The target was PqqD, a small bacterial protein of pyrroloquinoline quinone biosynthesis. Its binding site covered a C-terminal helix, the N-terminal segment and a nearby strand leading into another helix.

Target sequence: MEPTDLKDLTFSKKEDFVTREIAGETIIVPIRKQAGDLESIYTLNELGTTIWGMIDGKTKVSKIIEAIHENYNTSRENAARDVVEFLQSLEEARLIQSSK

Starting antibody Fv: VH: EVQLVESGGGLVQPGGSLRLSCAASGFLFLLYALNWVRQAPGKGLEWVGEIKPSVYDYTTHYAESVKGRFTISRDDSKNSLYLQMNSLKTEDTAVYYCARLVSNNNPFVKLPPYKDPWGQGTTVTVSS VL: DIVMTQTPLSLSVTPGQPASISCKSSQSLVDSDGNTYLNWVLQKPGQSPQRLIYEASNRDSGVPDRFSGSGSGTDFTLKISRVEAEDVGVYYCMQRVSRVTFGQGTKLEIK

Predicted starting complex, target first:
Amino acid sequence: MEPTDLKDLTFSKKEDFVTREIAGETIIVPIRKQAGDLESIYTLNELGTTIWGMIDGKTKVSKIIEAIHENYNTSRENAARDVVEFLQSLEEARLIQSSK
Amino acid sequence: EVQLVESGGGLVQPGGSLRLSCAASGFLFLLYALNWVRQAPGKGLEWVGEIKPSVYDYTTHYAESVKGRFTISRDDSKNSLYLQMNSLKTEDTAVYYCARLVSNNNPFVKLPPYKDPWGQGTTVTVSS
Amino acid sequence: DIVMTQTPLSLSVTPGQPASISCKSSQSLVDSDGNTYLNWVLQKPGQSPQRLIYEASNRDSGVPDRFSGSGSGTDFTLKISRVEAEDVGVYYCMQRVSRVTFGQGTKLEIK
Repeated sequence: MEPTDLKDLTFSKKEDFVTREIAGETIIVPIRKQAGDLESIYTLNELGTTIWGMIDGKTKVSKIIEAIHENYNTSRENAARDVVEFLQSLEEARLIQSSK
Repeated sequence: EVQLVESGGGLVQPGGSLRLSCAASGFLFLLYALNWVRQAPGKGLEWVGEIKPSVYDYTTHYAESVKGRFTISRDDSKNSLYLQMNSLKTEDTAVYYCARLVSNNNPFVKLPPYKDPWGQGTTVTVSS
Repeated sequence: DIVMTQTPLSLSVTPGQPASISCKSSQSLVDSDGNTYLNWVLQKPGQSPQRLIYEASNRDSGVPDRFSGSGSGTDFTLKISRVEAEDVGVYYCMQRVSRVTFGQGTKLEIK
């Protein structure tokens, strides 16, 4: 299980936050505090909320990209860029981890 | 802690070869494009090239000044970026940095920006 | 490649006085997504570069509000309303609309 192709990875949500979905958008609030931790509230728009729902530990990145390409009027290249940039933002915020 | 640490610099004669490494930690390396940037003594920053993540087939791009002589590669299993430098010239003398240069313009989420990490650099001297 | 031209290349400023650095690109830095891919980067003496401003006008976290970026299209400005001693270093504009390029750098010194 050493393949490092992003398309074959799955991601899961970390557990140090709570979420609320309101009108198709998601609010994420960290719940675990350590010395030096910073508090932030994160918001996801409607499309971000849809992708967030696919981050379930089982859906490969390639399938997330395909779902965005098929269900939105966008090219596969643009869907890939948008999904990858979204994953980068979630990883920077420490909201997700690779499942394998 | 997001960190990038360069290594492999040294003194080399013109026409020689040298391989630089950059070890990454604190972030999921395989998600990101990685860059080499260099700075000749007393000069400004010069972009050397990039390598994209696997989703973009590891596509590489190079500055014209190094094209055909330098090769960028990565090993996502080792969180490592490499720069193979061949046919070195005296004008290749510089401090070489690896850097993650990401855009903060994500249409799906509003997050505070994070800084783009740069390594501390490794020095390459090309001299007779 | 997109050519980035900075002026001036050197500034000597009395503490507390303003400073202004200009950056001009050879073509528009506005991409098809409507965003402007112009960053300002500071390299303090003996340190690696670090970003100050992204997308022309947005300050990175921890950057004091005396720094401001402005401009659009091909003409951009970084202003420091009151220069302090810790502001010394070399300032670069940088574009990432395409293959990354930097301006020549502007060295800021305290008079």

All structures and outcomes here were predicted, and none was measured. HC and LC denote the antibody's heavy and light chains, and residues without either label belong to the target. Numbering runs sequentially along each chain. Each design was compared with the template, meaning the best design so far.

## Design 1: HC Arg100

HC p.Arg100Asn replaced a CDR-H3 arginine that formed a salt bridge with Glu92. Predicted binding was impaired, and the template was kept. The variant could not be placed reliably, but losing the charge pair was a likely cause.

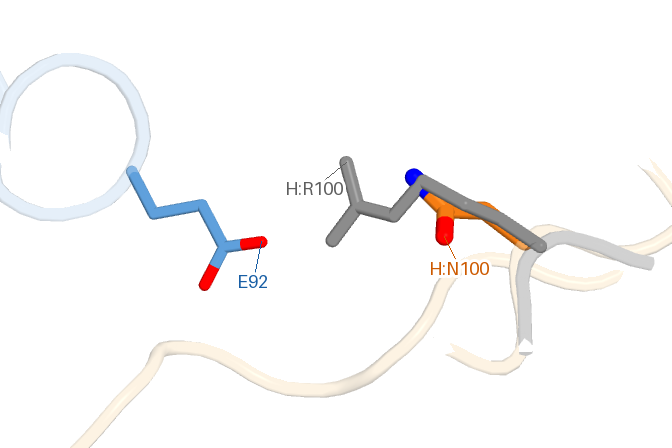
HC p.Arg100Asn beside Glu92, with the old side chain gray, the new one orange and the target blue. Only one of the repeated predictions is pictured each time, with dashes for its possible hydrogen bonds; a bond that most other predictions lack is treated as absent in the text.

## Design 2: HC Tyr56

HC p.Tyr56Glu changed a CDR-H2 ring that only grazed Ala80, Arg81 and Val84. The variant was modelled as equivalent to the template, which stayed. The glutamate found no lasting partner, and HC Leu30 lost contact with Leu9. The tyrosine had probably contributed little.

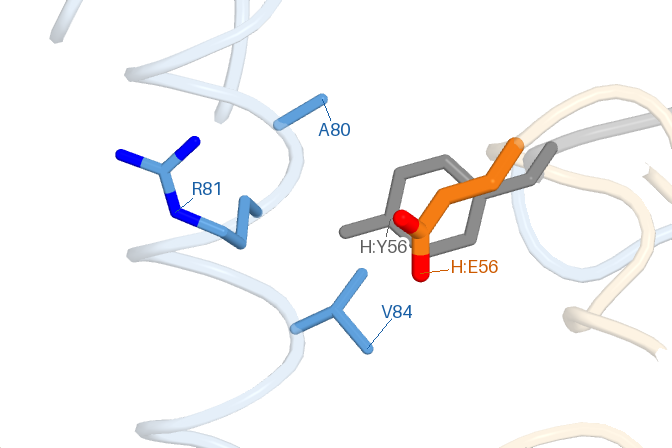
HC p.Tyr56Glu near Ala80, Arg81 and Val84.

## Design 3: HC Gly26, Arg100 and Lys110

HC p.Gly26Tyr, p.Arg100Tyr and p.Lys110Glu came together. The glycine had brushed Arg94, the arginine had paired with Glu92, and the lysine had shared a backbone hydrogen bond with Thr43. The predicted effect was negative, and the swaps were dropped. No dependable structure emerged, though Design 1 suggested that removing the arginine could have sufficed.

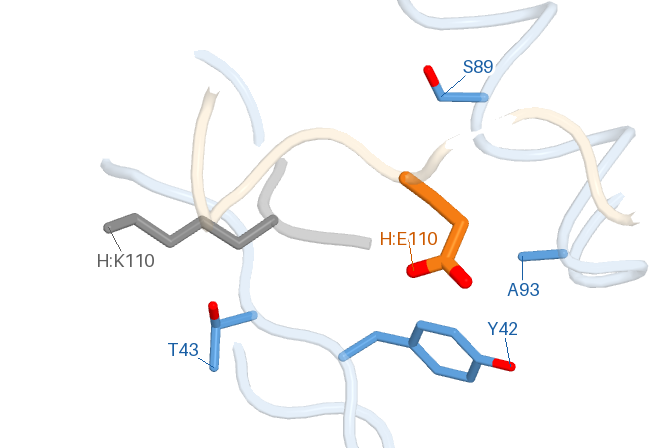
HC p.Lys110Glu, overlaid on the template's pose, near Tyr42 and Thr43.

## Design 4: HC Leu28

HC p.Leu28Tyr enlarged a CDR-H1 leucine that lay against Phe11 and Glu91, its backbone hydrogen-bonded to the latter. Computed binding was impaired, so the leucine stayed. The new contacts were uncertain; perhaps the rigid ring fitted this space poorly.

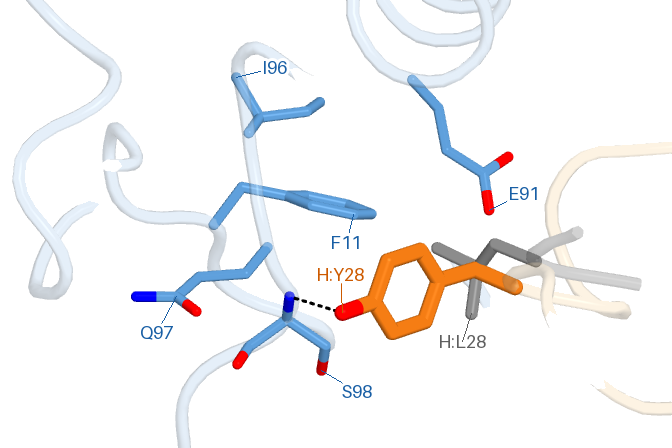
HC p.Leu28Tyr near Phe11, Glu91 and Ile96.

## Design 5: HC Tyr32, Val109 and Leu111

This design combined HC p.Tyr32Glu, p.Val109Ser and p.Leu111Tyr. The original tyrosine had hydrogen-bonded to Glu91 and the Gln88 backbone, while the valine touched Leu44 and Phe86, and the leucine Tyr42 and Ser89. The variant was predicted to be a compromised binder and was discarded. Its placement was unresolved, leaving repulsion between HC Glu32 and Glu91 as just one possible explanation.

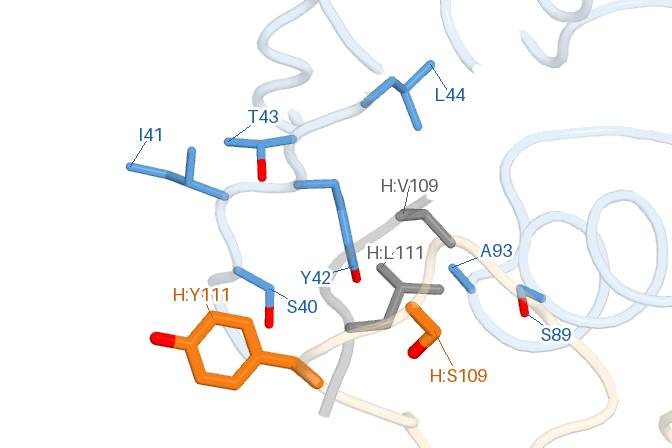
HC p.Leu111Tyr and p.Val109Ser, overlaid on the template's pose, near Tyr42, Leu44 and Ser89.

## Design 6: HC Leu28 and Val55

HC p.Leu28Asn and p.Val55Trp replaced the leucine against Phe11 and Glu91 and a CDR-H2 valine against Leu6, Lys7 and Val84. The computed effect was negative, and the template stood. With no trustworthy complex, lost hydrophobic contact and crowding by tryptophan were both plausible.

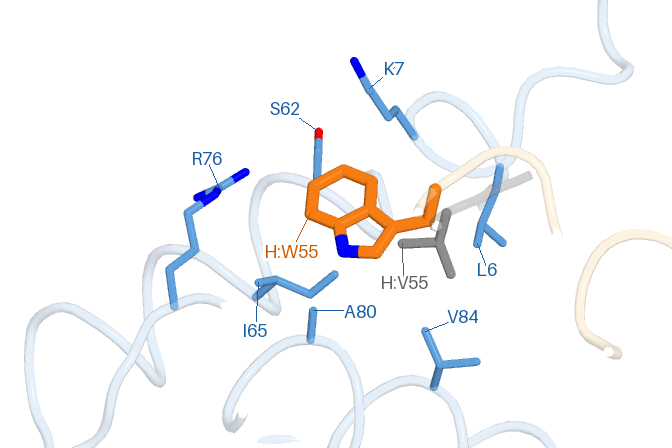
HC p.Val55Trp near Leu6, Lys7 and Val84.

## Design 7: HC Tyr32 and Phe108

HC p.Tyr32His and p.Phe108Met altered the tyrosine bonded to Gln88 and Glu91 and a CDR-H3 ring nestled among Leu47, Gly48, Ile51, Asp82 and Phe86. Modelled binding was impaired, and neither swap was kept. The geometry was uncertain, but histidine may have lacked the reach, or methionine the flat surface.

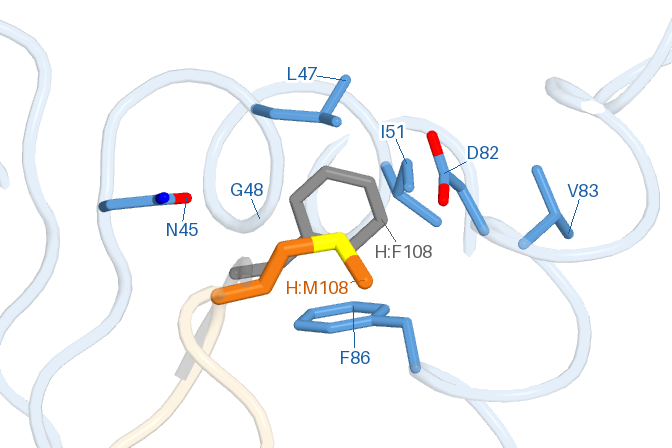
HC p.Phe108Met near Leu47, Asp82 and Phe86.

## Design 8: HC Pro53

HC p.Pro53Val replaced a CDR-H2 proline with no persistent target contact. The variant was predicted to be a greatly improved binder and became the template.

The valine rested against Leu6. HC Leu30 and HC Ser77 also reached Thr4, and HC Val55 reached Ile65, although HC Phe108 lost Ile51. Added hydrophobic contact probably helped, and removing proline's backbone constraint may have let the loop settle.

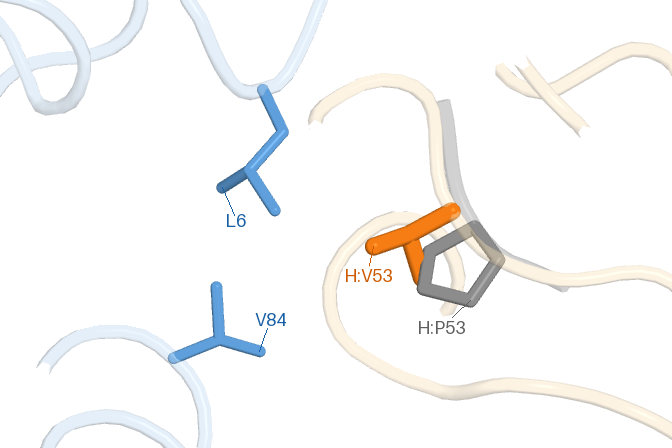
HC p.Pro53Val near Leu6 and Val84.

## Design 9: HC Leu31, Val53 and Phe108

Next came HC p.Leu31Glu, p.Val53Phe and p.Phe108Asn. The CDR-H1 leucine had touched Leu6, Leu87, Gln88 and Glu91; the valine, Leu6; and the phenylalanine, Leu47, Gly48, Asp82 and Phe86. The predicted effect was strongly negative, and the template was retained.

HC Glu31 lost Leu87 and sat near the like-charged Glu91. HC Phe53 touched Leu6 and Val84, while HC Asn108 bonded to Asn45 but lost Gly48 and Asp82. Putting polar groups into hydrophobic patches was probably costly, though no swap was isolated.

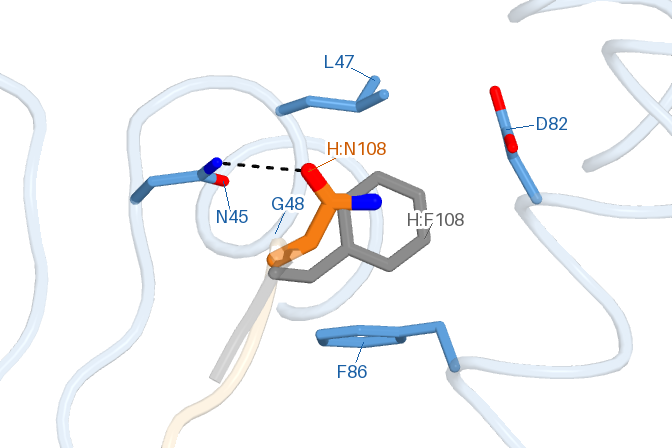
HC p.Phe108Asn near Asn45, Leu47 and Phe86.

## Design 10: HC Gly26 and Ser54

HC p.Gly26Glu and p.Ser54Asn changed the glycine near Arg94 and a CDR-H2 serine hydrogen-bonded to Asp5 and the Leu6 backbone. Predicted binding was impaired, and both were dropped. The glutamate made no stable contact. The asparagine bonded to the Leu6 and Lys7 backbones but not to Asp5, and HC Leu30 lost Thr4. That trade may have been unfavorable.

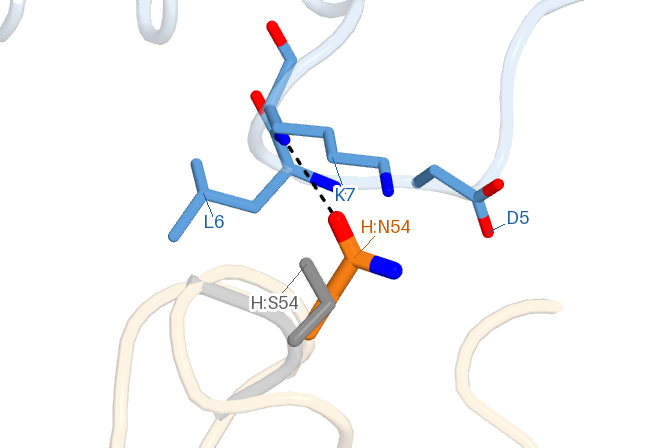
HC p.Ser54Asn near Asp5, Leu6 and Lys7.

## Design 11: HC Leu31 and Tyr58

HC p.Leu31Ser and p.Tyr58Gln replaced the leucine spanning Leu6 and the C-terminal helix, and a CDR-H2 tyrosine that skimmed Thr4. The variant was modelled as a severely compromised binder and was discarded. Its contacts could not be established, but alongside Design 9 it suggested that the leucine's hydrophobic bulk mattered.

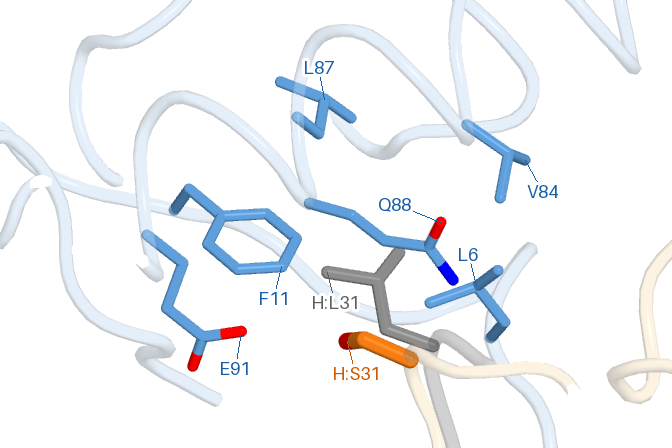
HC p.Leu31Ser near Leu6, Leu87, Gln88 and Glu91.

## Design 12: HC Leu30, Val55 and Tyr56

This design carried HC p.Leu30Lys, p.Val55Thr and p.Tyr56Asn. The CDR-H1 leucine had covered Thr4, Leu6 and Leu9, and the valine Leu6, Ile65 and Val84, while the tyrosine grazed the helix. The computed effect was strongly negative, so the template stayed.

HC Lys30 bonded to the Pro3 and Thr4 backbones but lost Leu6. HC Thr55 kept the valine's partners and added Lys7, and HC Asn56 held nothing steadily. Poorer hydrophobic cover around Leu6 was a likely cause.

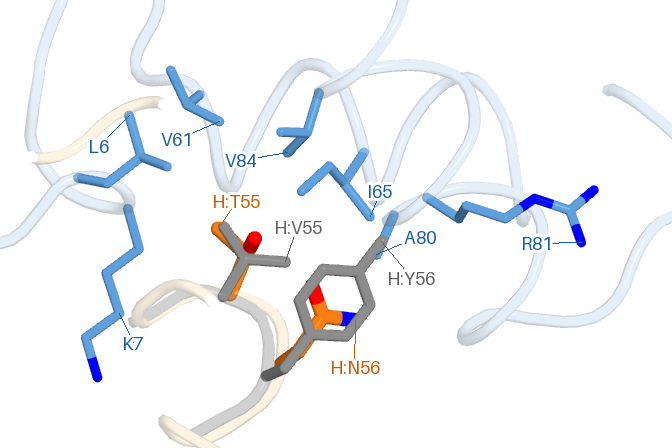
HC p.Val55Thr and p.Tyr56Asn near Leu6, Ile65, Ala80 and Val84.

## Design 13: HC Tyr56 and Ser103

HC p.Tyr56Phe and p.Ser103Asp changed the tyrosine loosely adjoining Ala80, Arg81 and Val84 and a CDR-H3 serine without a regular partner. Predicted binding was improved, making this the template. The phenylalanine settled against those same helix residues, whereas the aspartate stayed unengaged. Shedding the hydroxyl plausibly allowed closer packing, although neither swap was tested alone.

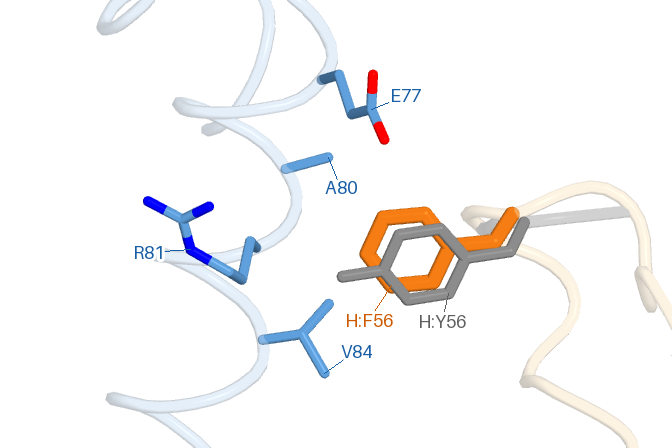
HC p.Tyr56Phe near Ala80, Arg81 and Val84.

## Design 14: HC Val109

HC p.Val109Gly removed a CDR-H3 side chain resting on Leu44. The variant was predicted to bind like the template and was not adopted. Glycine made only glancing contacts, and hydrogen bonds to Glu85 and Glu92 disappeared elsewhere. HC Leu111 gained Leu44 and Leu90, and HC Pro112 gained Ala93, perhaps compensating.

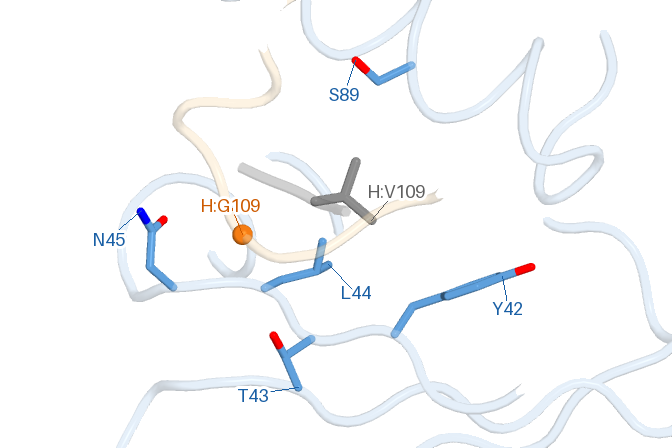
HC p.Val109Gly near Thr43, Leu44 and Asn45.

## Design 15: HC Pro107, Lys110 and Tyr114

HC p.Pro107Lys, p.Lys110Asp and p.Tyr114Ile all lay in CDR-H3. In the template, the proline brushed Asn45, the lysine brushed Tyr42, and the tyrosine leaned on Glu92. The modelled effect was positive, and this became the template.

HC Lys107 formed salt bridges with Asp82 and Glu85, despite nearby Arg81. HC Asp110 bonded backbone to backbone with Thr43, and HC Ile114 touched Gln88, Ser89 and Glu92. Elsewhere, HC Asn105 gained a hydrogen bond to Glu85 while HC Asn106 lost its bonds. Charge pairing and broader packing may both have helped.

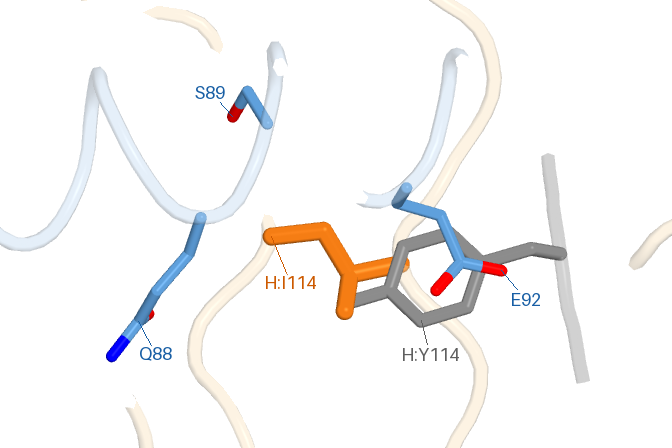
HC p.Tyr114Ile near Gln88, Ser89 and Glu92, with the old binder overlaid on the new pose.

## Design 16: HC Asn105 and Val109

HC p.Asn105Ser and p.Val109Ile replaced the asparagine bonded to Glu85 and the valine against Leu44 and Phe86. Predicted binding was preserved, and the template stayed. Serine lost the hydrogen bond, while isoleucine added Tyr42 and the HC Lys115 backbone bonded to Glu92. These changes may have been minor or offset one another.

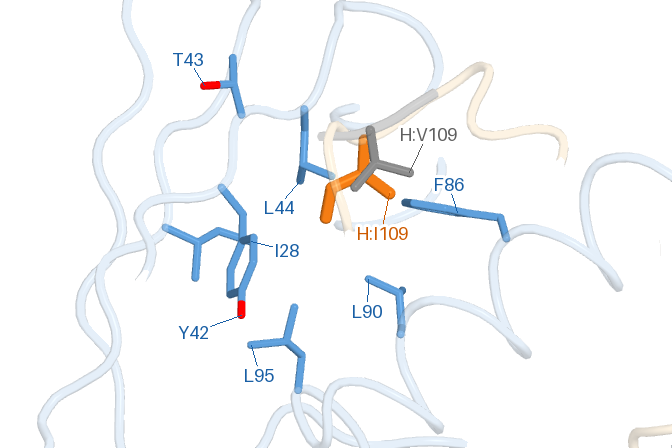
HC p.Val109Ile near Tyr42, Leu44 and Phe86.

## What the predictions favored

Design 15 was the best overall, with far better predicted binding than the start. It carried HC p.Pro53Val, p.Tyr56Phe, p.Ser103Asp, p.Pro107Lys, p.Lys110Asp and p.Tyr114Ile, with LC unchanged.

Final sequence: VH: EVQLVESGGGLVQPGGSLRLSCAASGFLFLLYALNWVRQAPGKGLEWVGEIKVSVFDYTTHYAESVKGRFTISRDDSKNSLYLQMNSLKTEDTAVYYCARLVDNNNKFVDLPPIKDPWGQGTTVTVSS VL: DIVMTQTPLSLSVTPGQPASISCKSSQSLVDSDGNTYLNWVLQKPGQSPQRLIYEASNRDSGVPDRFSGSGSGTDFTLKISRVEAEDVGVYYCMQRVSRVTFGQGTKLEIK

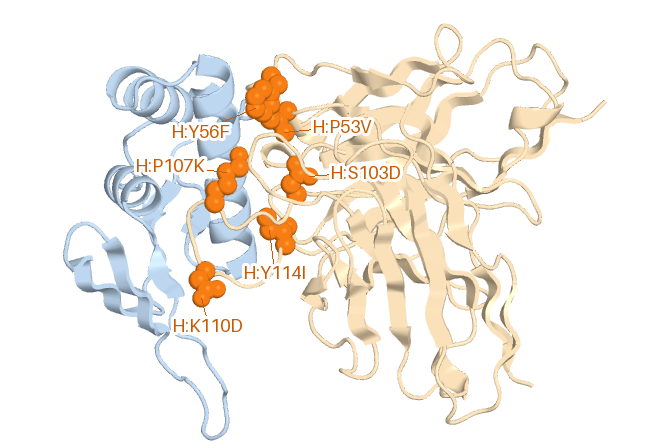
The final complex, with the target pale blue, the binder pale orange and the changed side chains as orange spheres.

HC carried the modelled interface. The predictions favored aliphatic side chains around Leu6, supplied by HC Leu30, Leu31, Val53 and Val55, with the clearest evidence for HC Val53. Single swaps also supported keeping HC Leu28 against Phe11 and the positive HC Arg100 opposite Glu92.

Less directly, combined swaps favored phenylalanine at HC 56 and 108 for packing, HC Tyr32 and Ser54 for hydrogen bonds, and HC Lys107 facing Asp82 and Glu85, accompanied by HC Asp110 and Ile114. HC 109 tolerated both glycine and isoleucine.

The predictions argued against breaking the Glu92 salt bridge, substituting large rings at HC 28 or 55 and, most strongly, designs that put polar or charged side chains into the hydrophobic cluster around Leu6.